# Editing a minibinder against FlhC

The target is the transcriptional activator FlhC from Nitrosomonas.

Target sequence: MVATRELEKLNLAFDLLNAGLRISFVNEETLIDKRTLRLWWKEKHGRPLSKGRRLNSIQGFIKSYEIAANLSAFISLHKHLYGSDFSIKMLYRIWKEYQLTCGDLDINIAYLSLRDIRRGTVCLSYCNCCKIDFVYDAANRYTSRCPFCKNPVIKN

Starting binder: DEDAIDRKLELYLSLLKDKKKELARKNDPNPDDIIYVNRLLVYVLRQGDGASVDDIIEAIKAIDKN

Predicted starting complex, target first:
Amino acid sequence: MVATRELEKLNLAFDLLNAGLRISFVNEETLIDKRTLRLWWKEKHGRPLSKGRRLNSIQGFIKSYEIAANLSAFISLHKHLYGSDFSIKMLYRIWKEYQLTCGDLDINIAYLSLRDIRRGTVCLSYCNCCKIDFVYDAANRYTSRCPFCKNPVIKN
Amino acid sequence: DEDAIDRKLELYLSLLKDKKKELARKNDPNPDDIIYVNRLLVYVLRQGDGASVDDIIEAIKAIDKN
Repeated sequence: MVATRELEKLNLAFDLLNAGLRISFVNEETLIDKRTLRLWWKEKHGRPLSKGRRLNSIQGFIKSYEIAANLSAFISLHKHLYGSDFSIKMLYRIWKEYQLTCGDLDINIAYLSLRDIRRGTVCLSYCNCCKIDFVYDAANRYTSRCPFCKNPVIKN
Repeated sequence: DEDAIDRKLELYLSLLKDKKKELARKNDPNPDDIIYVNRLLVYVLRQGDGASVDDIIEAIKAIDKN
């Protein structure tokens, strides 16, 4: 029974790495150390694990209204299904389904978006014109207005 | 419950599957089409369990005309 749970954790970690999640995020969320992850990757695939992109926050990667719209939908989907709860298993599951239906989304950006929502550095705001939520951060031009209609936030 | 979450996810995303398949066939998909699909998803999610399937279908048709 212990071996079954450990195998499931290892499989999840490899699924996340295969999806392109940065090894530091996999380490943080699964508690499997980076050396172990690199050795298992090399043994299974016969090549070393590629370096991921350097990622600090979602603001540096939101360079279009398309990306802002993708994140607004992804965050809304997570909030609807899980509220404020988070686990790396929930992220992977929702990300896979989002990829199949709504559009391409880098799993690292998906991970950071949920982290930044939890930390309060970005939030969901409401667009009166579209009657929908969108990811909002006044510091980024693609998230300082609704990405769907591009109208500015109307404050009361 | 994982199974209840699975059913909700399947329901919401199935409403957009035909649109996603249409966009996947394009060699050079228009960014506005991607934004449109995401707008539909957020709209459906905002309606929650209170919206009927017919209400969601009518909303999709209204957005398609724009």

All structures and outcomes here are computed, with each edit judged by comparing predicted interfaces rather than by experiment.

## Trial 1: L9R

Each edit is made on the reference, the best design so far, which begins as the starting binder. Its L9, in helix 1, rests against target L77, L81 and E97. How does L9R shift predicted binding, if at all?

Result: It shifts downward.

The variant cannot be placed reliably on the target. Arginine might pair with E97, but its charge probably sits poorly beside the target's leucines.

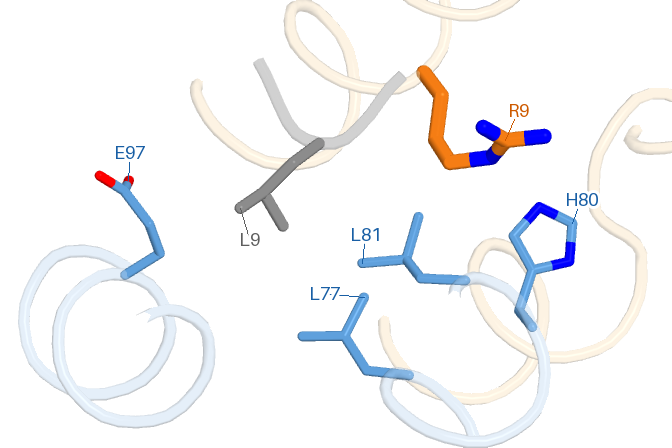
L9R, laid onto the reference pose near target L77, L81 and E97, with the old side chain gray, the new one orange and target residues blue. The close-ups each come from a single predicted structure, whose polar contacts are dashed; the text follows the consensus of the predictions, so the two can differ.

## Trial 2: R46M

Binder R46, in helix 2, lies against target Y126 and forms a salt bridge with D133. What consequence does R46M have?

Result: Predicted binding becomes weaker.

No dependable pose emerges. Methionine is long but neutral, so losing the pairing with D133 is the likely cost.

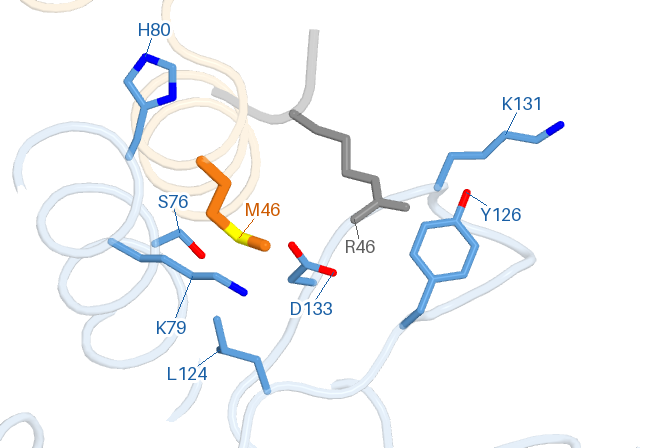
R46M, laid onto the reference pose near target Y126 and D133.

## Trial 3: K17E

K17, in the binder's helix 1, leans on target T101. Does K17E make the binder stick better?

Result: No, it makes predicted binding worse.

The docking becomes uncertain. Nearby acidic target residues such as E97 may disfavor the charge reversal, though the T101 contact alone does not explain it.

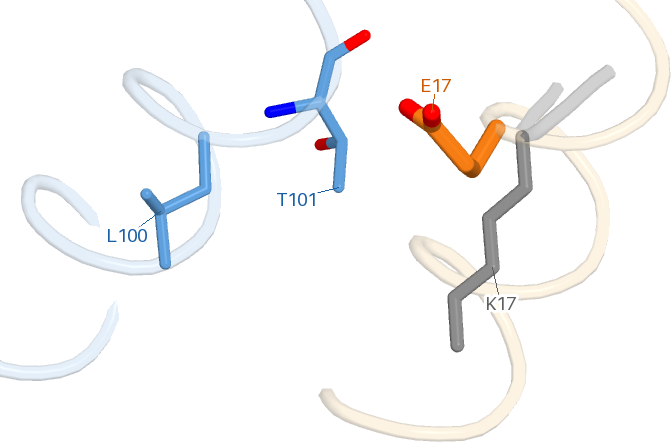
K17E beside target L100 and T101.

## Trial 4: L16D

Binder L16, also in helix 1, only grazes target C102. Does L16D strengthen, weaken or preserve binding?

Result: It weakens it, by this estimate.

The model finds no convincing placement. So faint a contact hardly accounts for that, and aspartate, a poor helix former, may instead unsettle the binder itself.

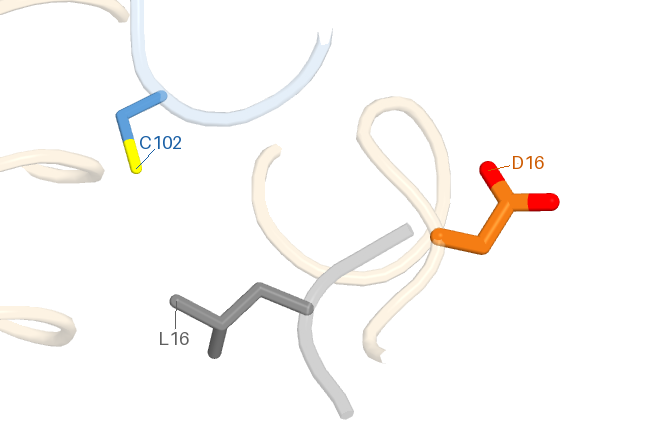
L16D, laid onto the reference pose near target C102.

## Trial 5: I34K

I34, early in the binder's helix 2, sits against target E66. Where does I34K stand relative to the reference?

Result: Level with it in predicted binding, so isoleucine stays.

The lysine forms a salt bridge with E66, while binder L41 loses touch with target Y98. These changes may cancel, or the bridge may simply be worth little.

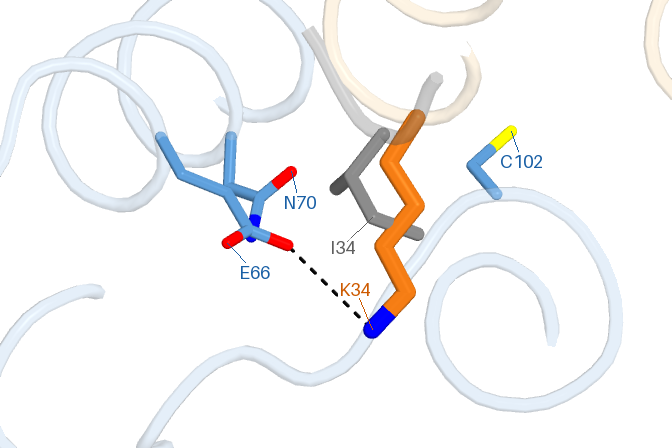
I34K near target E66, N70 and C102.

## Trial 6: V42A

Binder V42, in helix 2, nestles among target A73, S76, I132 and D133. Which way does V42A move predicted binding?

Result: It doesn't move appreciably, and valine stays.

Alanine touches target I132 and F148. Elsewhere, binder L16, N38 and Y43 gain packing with target T101, Y98 and K131, respectively, which may compensate for the smaller side chain.

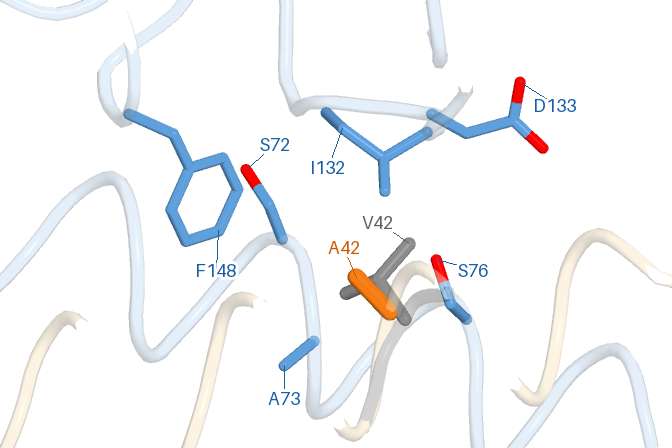
V42A among target A73, S76, I132, D133 and F148.

## Trial 7: R39V

R39, in the binder's helix 2, lies against target F148. What does R39V do to binding?

Result: Binding is predicted to weaken.

The complex has no trustworthy pose. Arginine can stretch along an aromatic ring, whereas valine probably falls short and is less comfortable in a helix.

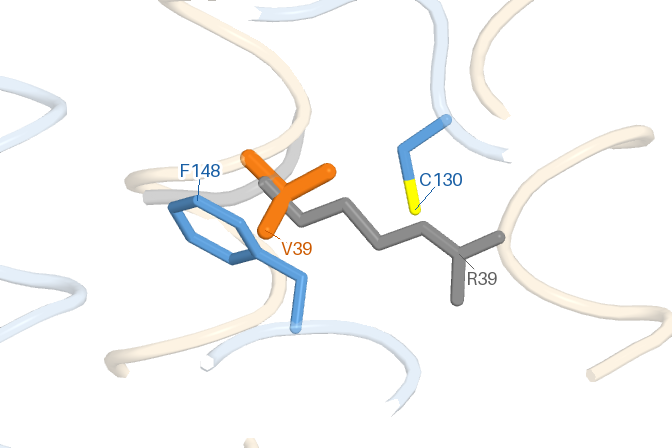
R39V beside target C130 and F148.

## Trial 8: P31V

Binder P31, at the start of helix 2, just brushes target E66. Does P31V improve the binder's hold?

Result: No, predicted binding gets worse.

The binder's position becomes uncertain, which the light contact does not explain. Proline often suits a helix's first turn, so its role may be structural.

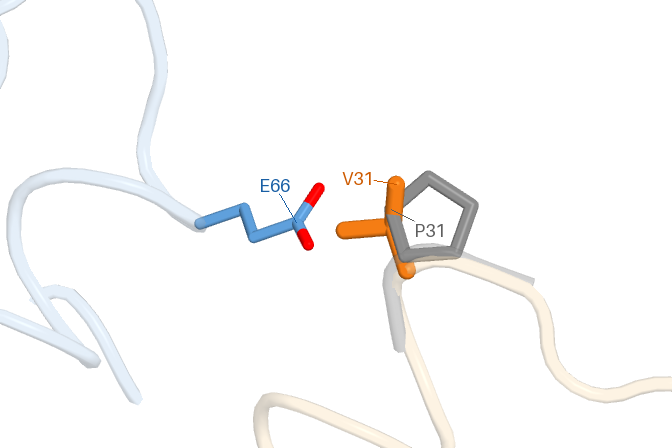
P31V near target E66.

## Trial 9: E2D

E2, at the start of the binder's helix 1, forms a salt bridge with target R93. Is binding stronger, weaker or preserved with E2D?

Result: Preserved, by this estimate, and glutamate stays.

Aspartate keeps the bridge and adds a backbone hydrogen bond to R93. Charge appears to matter more than length here.

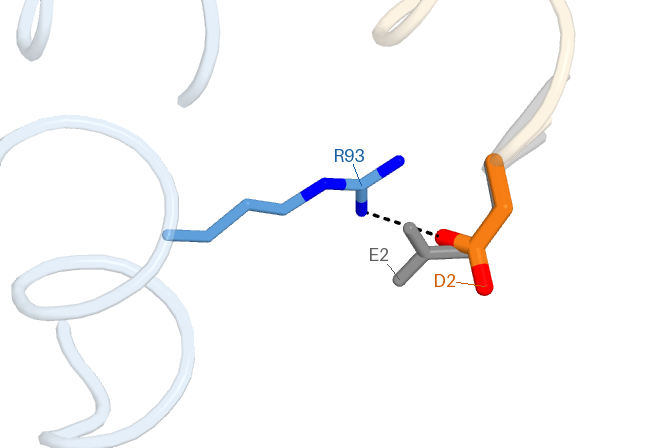
E2D beside target R93.

## Trial 10: L41G

Binder L41, in helix 2, rests on target Y98. How does L41G compare with the reference?

Result: It falls behind in predicted binding.

No reliable docking is found. Glycine removes the hydrophobic side chain and loosens helices, and either effect could be responsible.

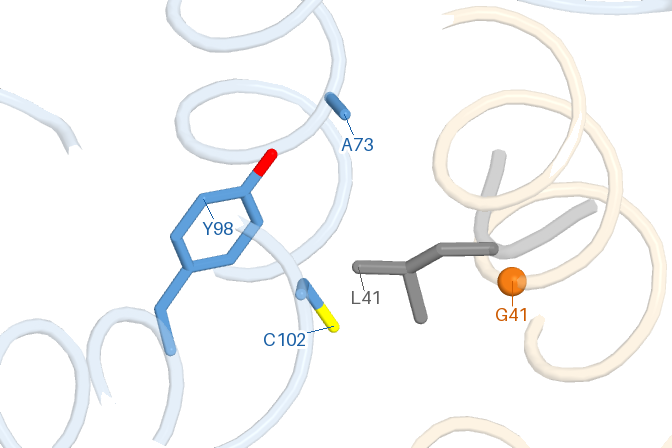
L41G near target A73, Y98 and C102.

## Trial 11: I5V

I5, in the binder's helix 1, contacts target L81 and Y82. Does predicted binding shift with I5V?

Result: It doesn't shift noticeably, so isoleucine stays.

Valine keeps L81 but loses Y82, and binder L41 slips off target Y98. A smaller hydrophobic residue seems sufficient here.

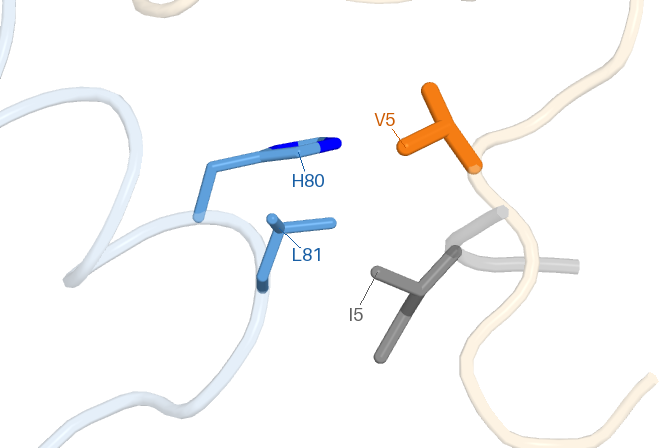
I5V near target H80 and L81, with the old binder laid onto the new pose.

## Trial 12: L45S

Binder L45, in helix 2, fits against target S76, L77 and H80. What effect does L45S have?

Result: Modelled binding becomes weaker.

The variant has no well-defined pose. Small, polar serine probably leaves unfilled the space that leucine occupies.

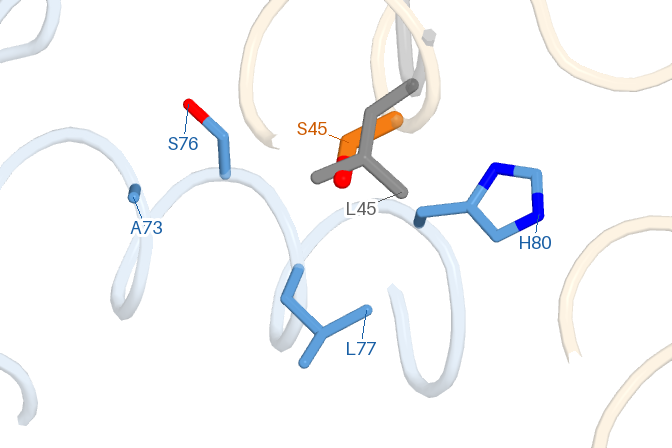
L45S facing target S76, L77 and H80.

## Trial 13: I34D

The binder's I34 still sits against target E66. Does I34D help it stick?

Result: No, predicted binding stays roughly where it was, and isoleucine remains.

Aspartate puts a like charge near E66. Binder L9 and R46 gain packing with target I94 and D133, while binder N38 and L41 lose it with target A69 and Y98. Since either charge is tolerated, the interaction between this position and E66 probably counts for little.

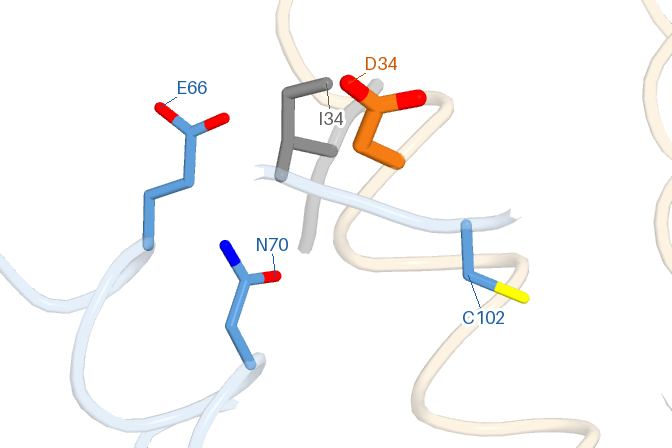
I34D near target E66, N70 and C102.

## Trial 14: N38R

Binder N38, in helix 2, touches target A69 and A73 and hydrogen bonds to N70 and Y98. Does N38R strengthen binding, weaken it or leave it alone?

Result: It strengthens it, by this estimate, and becomes the reference.

Arginine forms a salt bridge with target E66, hydrogen bonds to N70 and the C102 backbone, and lies along N70 and A73. Its reach and charged tip likely let it tie these groups together.

The surroundings adjust too. Binder I34 moves from target E66 to C102 and G103, and binder I35 leaves E66 and A69. In helix 1, I5 and L9 pick up target M90 and I94, although binder E10 comes near the like charge of target E97.

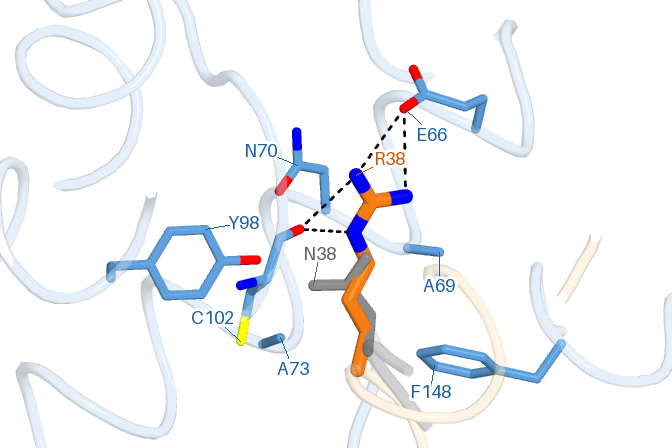
N38R among target E66, N70, A73, Y98 and C102.

## Trial 15: L45A

In the new reference, binder L45 still meets target S76, L77 and H80. Where does L45A stand?

Result: Behind the reference in predicted binding.

Alanine touches S76 and H80, with a backbone hydrogen bond to H80, but misses L77. Binder I56 also loses H80, and gains with target T101 and F148 do not make up the difference. Together with serine's result, this suggests the site needs hydrophobic bulk.

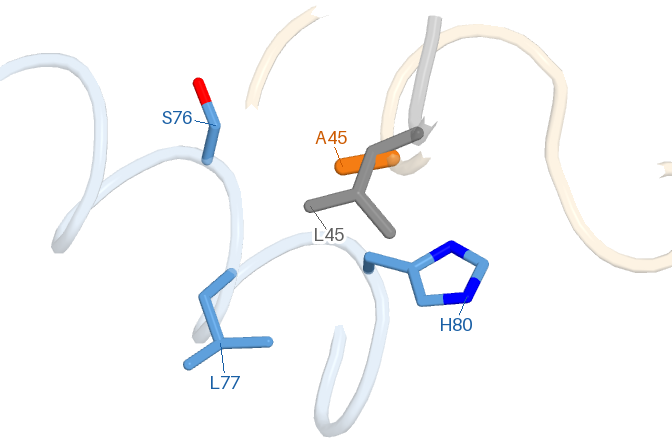
L45A facing target S76, L77 and H80.

## Trial 16: I34M

Binder I34 now rests against target C102 and G103. How does predicted binding respond to I34M?

Result: It shifts downward.

Methionine keeps the same partners. Farther away, binder D6 loses packing with target R93, and binder E10 moves away from target E97. These contacts offer no clear explanation, and the charged substitutions tolerated here were made before N38R.

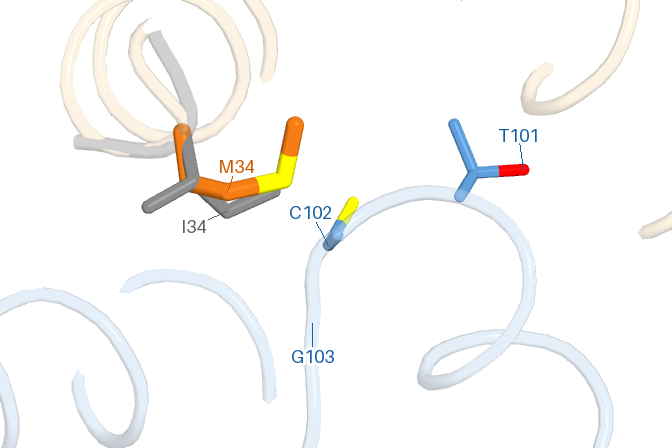
I34M beside target C102 and G103.

## Trial 17: E2K

Binder E2 now lies against target K89 and forms salt bridges with K89 and R93. What follows from E2K?

Result: Predicted binding becomes weaker.

Lysine makes no lasting contact with the target. This basic patch likely repels it, which fits the earlier tolerance of aspartate.

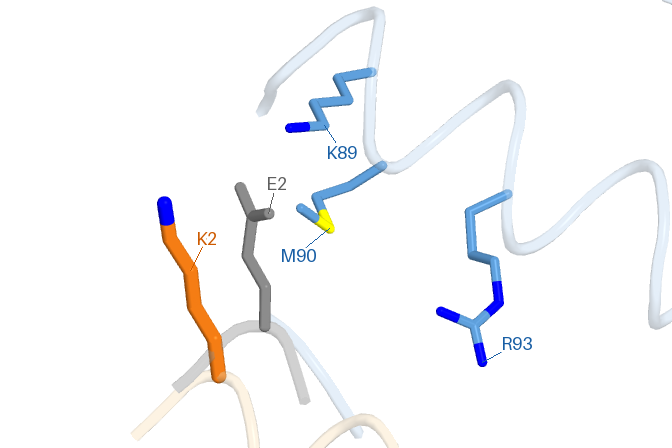
E2K near target K89 and R93.

## Trial 18: I63Y

I63, in the binder's helix 3, has no consistent contact with the target. Does I63Y make the binder stick better?

Result: Yes, predicted binding improves greatly, and this becomes the reference.

Tyrosine hydrogen bonds to the backbone of target C130. Binder R39 also reaches C130, and binder K20 hydrogen bonds to the target's T101 backbone. Binder D6 and Y43 give up packing with target R93 and I132, and binder E10 draws away from target E97. Tyrosine's length and hydroxyl probably give helix 3 a foothold, though that bond may not explain the whole gain.

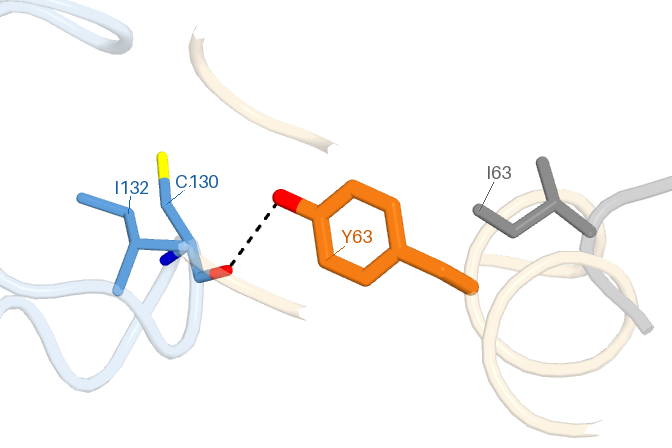
I63Y near target C130 and I132, with the old binder laid onto the new pose.

## Trial 19: R38I

Binder R38 pairs with target E66, hydrogen bonds to N70 and the C102 backbone, and touches A73. Is R38I expected to strengthen, weaken or preserve binding?

Result: It weakens it greatly, by this estimate.

Isoleucine contacts only target F148. Binder I34, L41 and V42 lose target G103, Y98 and S76, respectively, despite added packing from binder Y43 and R46. Isoleucine cannot make the side-chain hydrogen bonds that asparagine or arginine can, which is the likely reason.

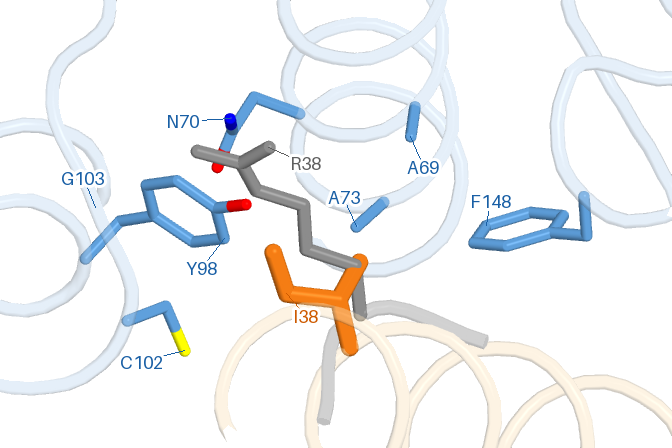
R38I near target N70, A73, C102 and F148.

## What FlhC wants from a binder

The best design carries N38R and I63Y. It has a confidently modelled interface and is predicted to bind far better than the starting binder.

Final binder: DEDAIDRKLELYLSLLKDKKKELARKNDPNPDDIIYVRRLLVYVLRQGDGASVDDIIEAIKAYDKN

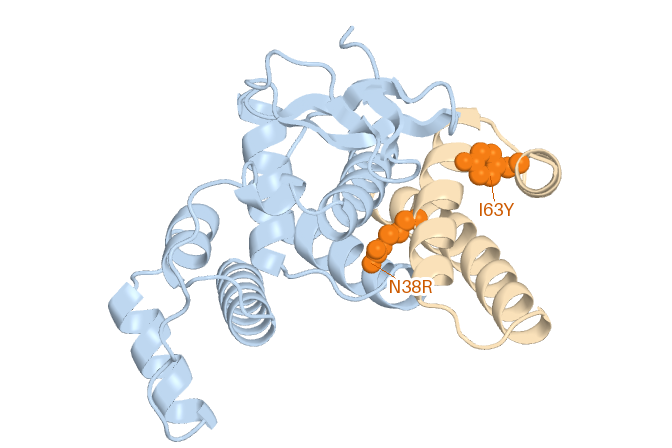
The final complex, with the target pale blue, the binder pale orange and the changed side chains as orange spheres.

The predictions favor long side chains with polar tips at binder positions 38 and 63: arginine to engage target E66, N70 and the C102 backbone, and tyrosine to reach the C130 backbone. They also favor keeping hydrophobic bulk at binder L9, L41 and L45, against the target surface formed by L77, H80, L81 and Y98.

Around these, the preferred binder has an acid at position 2 for target K89 and R93, R46 for target D133, and R39 against target F148. Binder L16, K17 and P31 are best kept, for less certain reasons. In the starting design, positions 5 and 42 accept smaller hydrophobic residues and position 34 accepts either charge, all without predicted gain.

The predictions argue against putting arginine at position 9, shrinking 41 or 45, reversing the charge at 2 or 17, using methionine at 34, and replacing the arginines at 38, 39 or 46 with hydrophobic residues.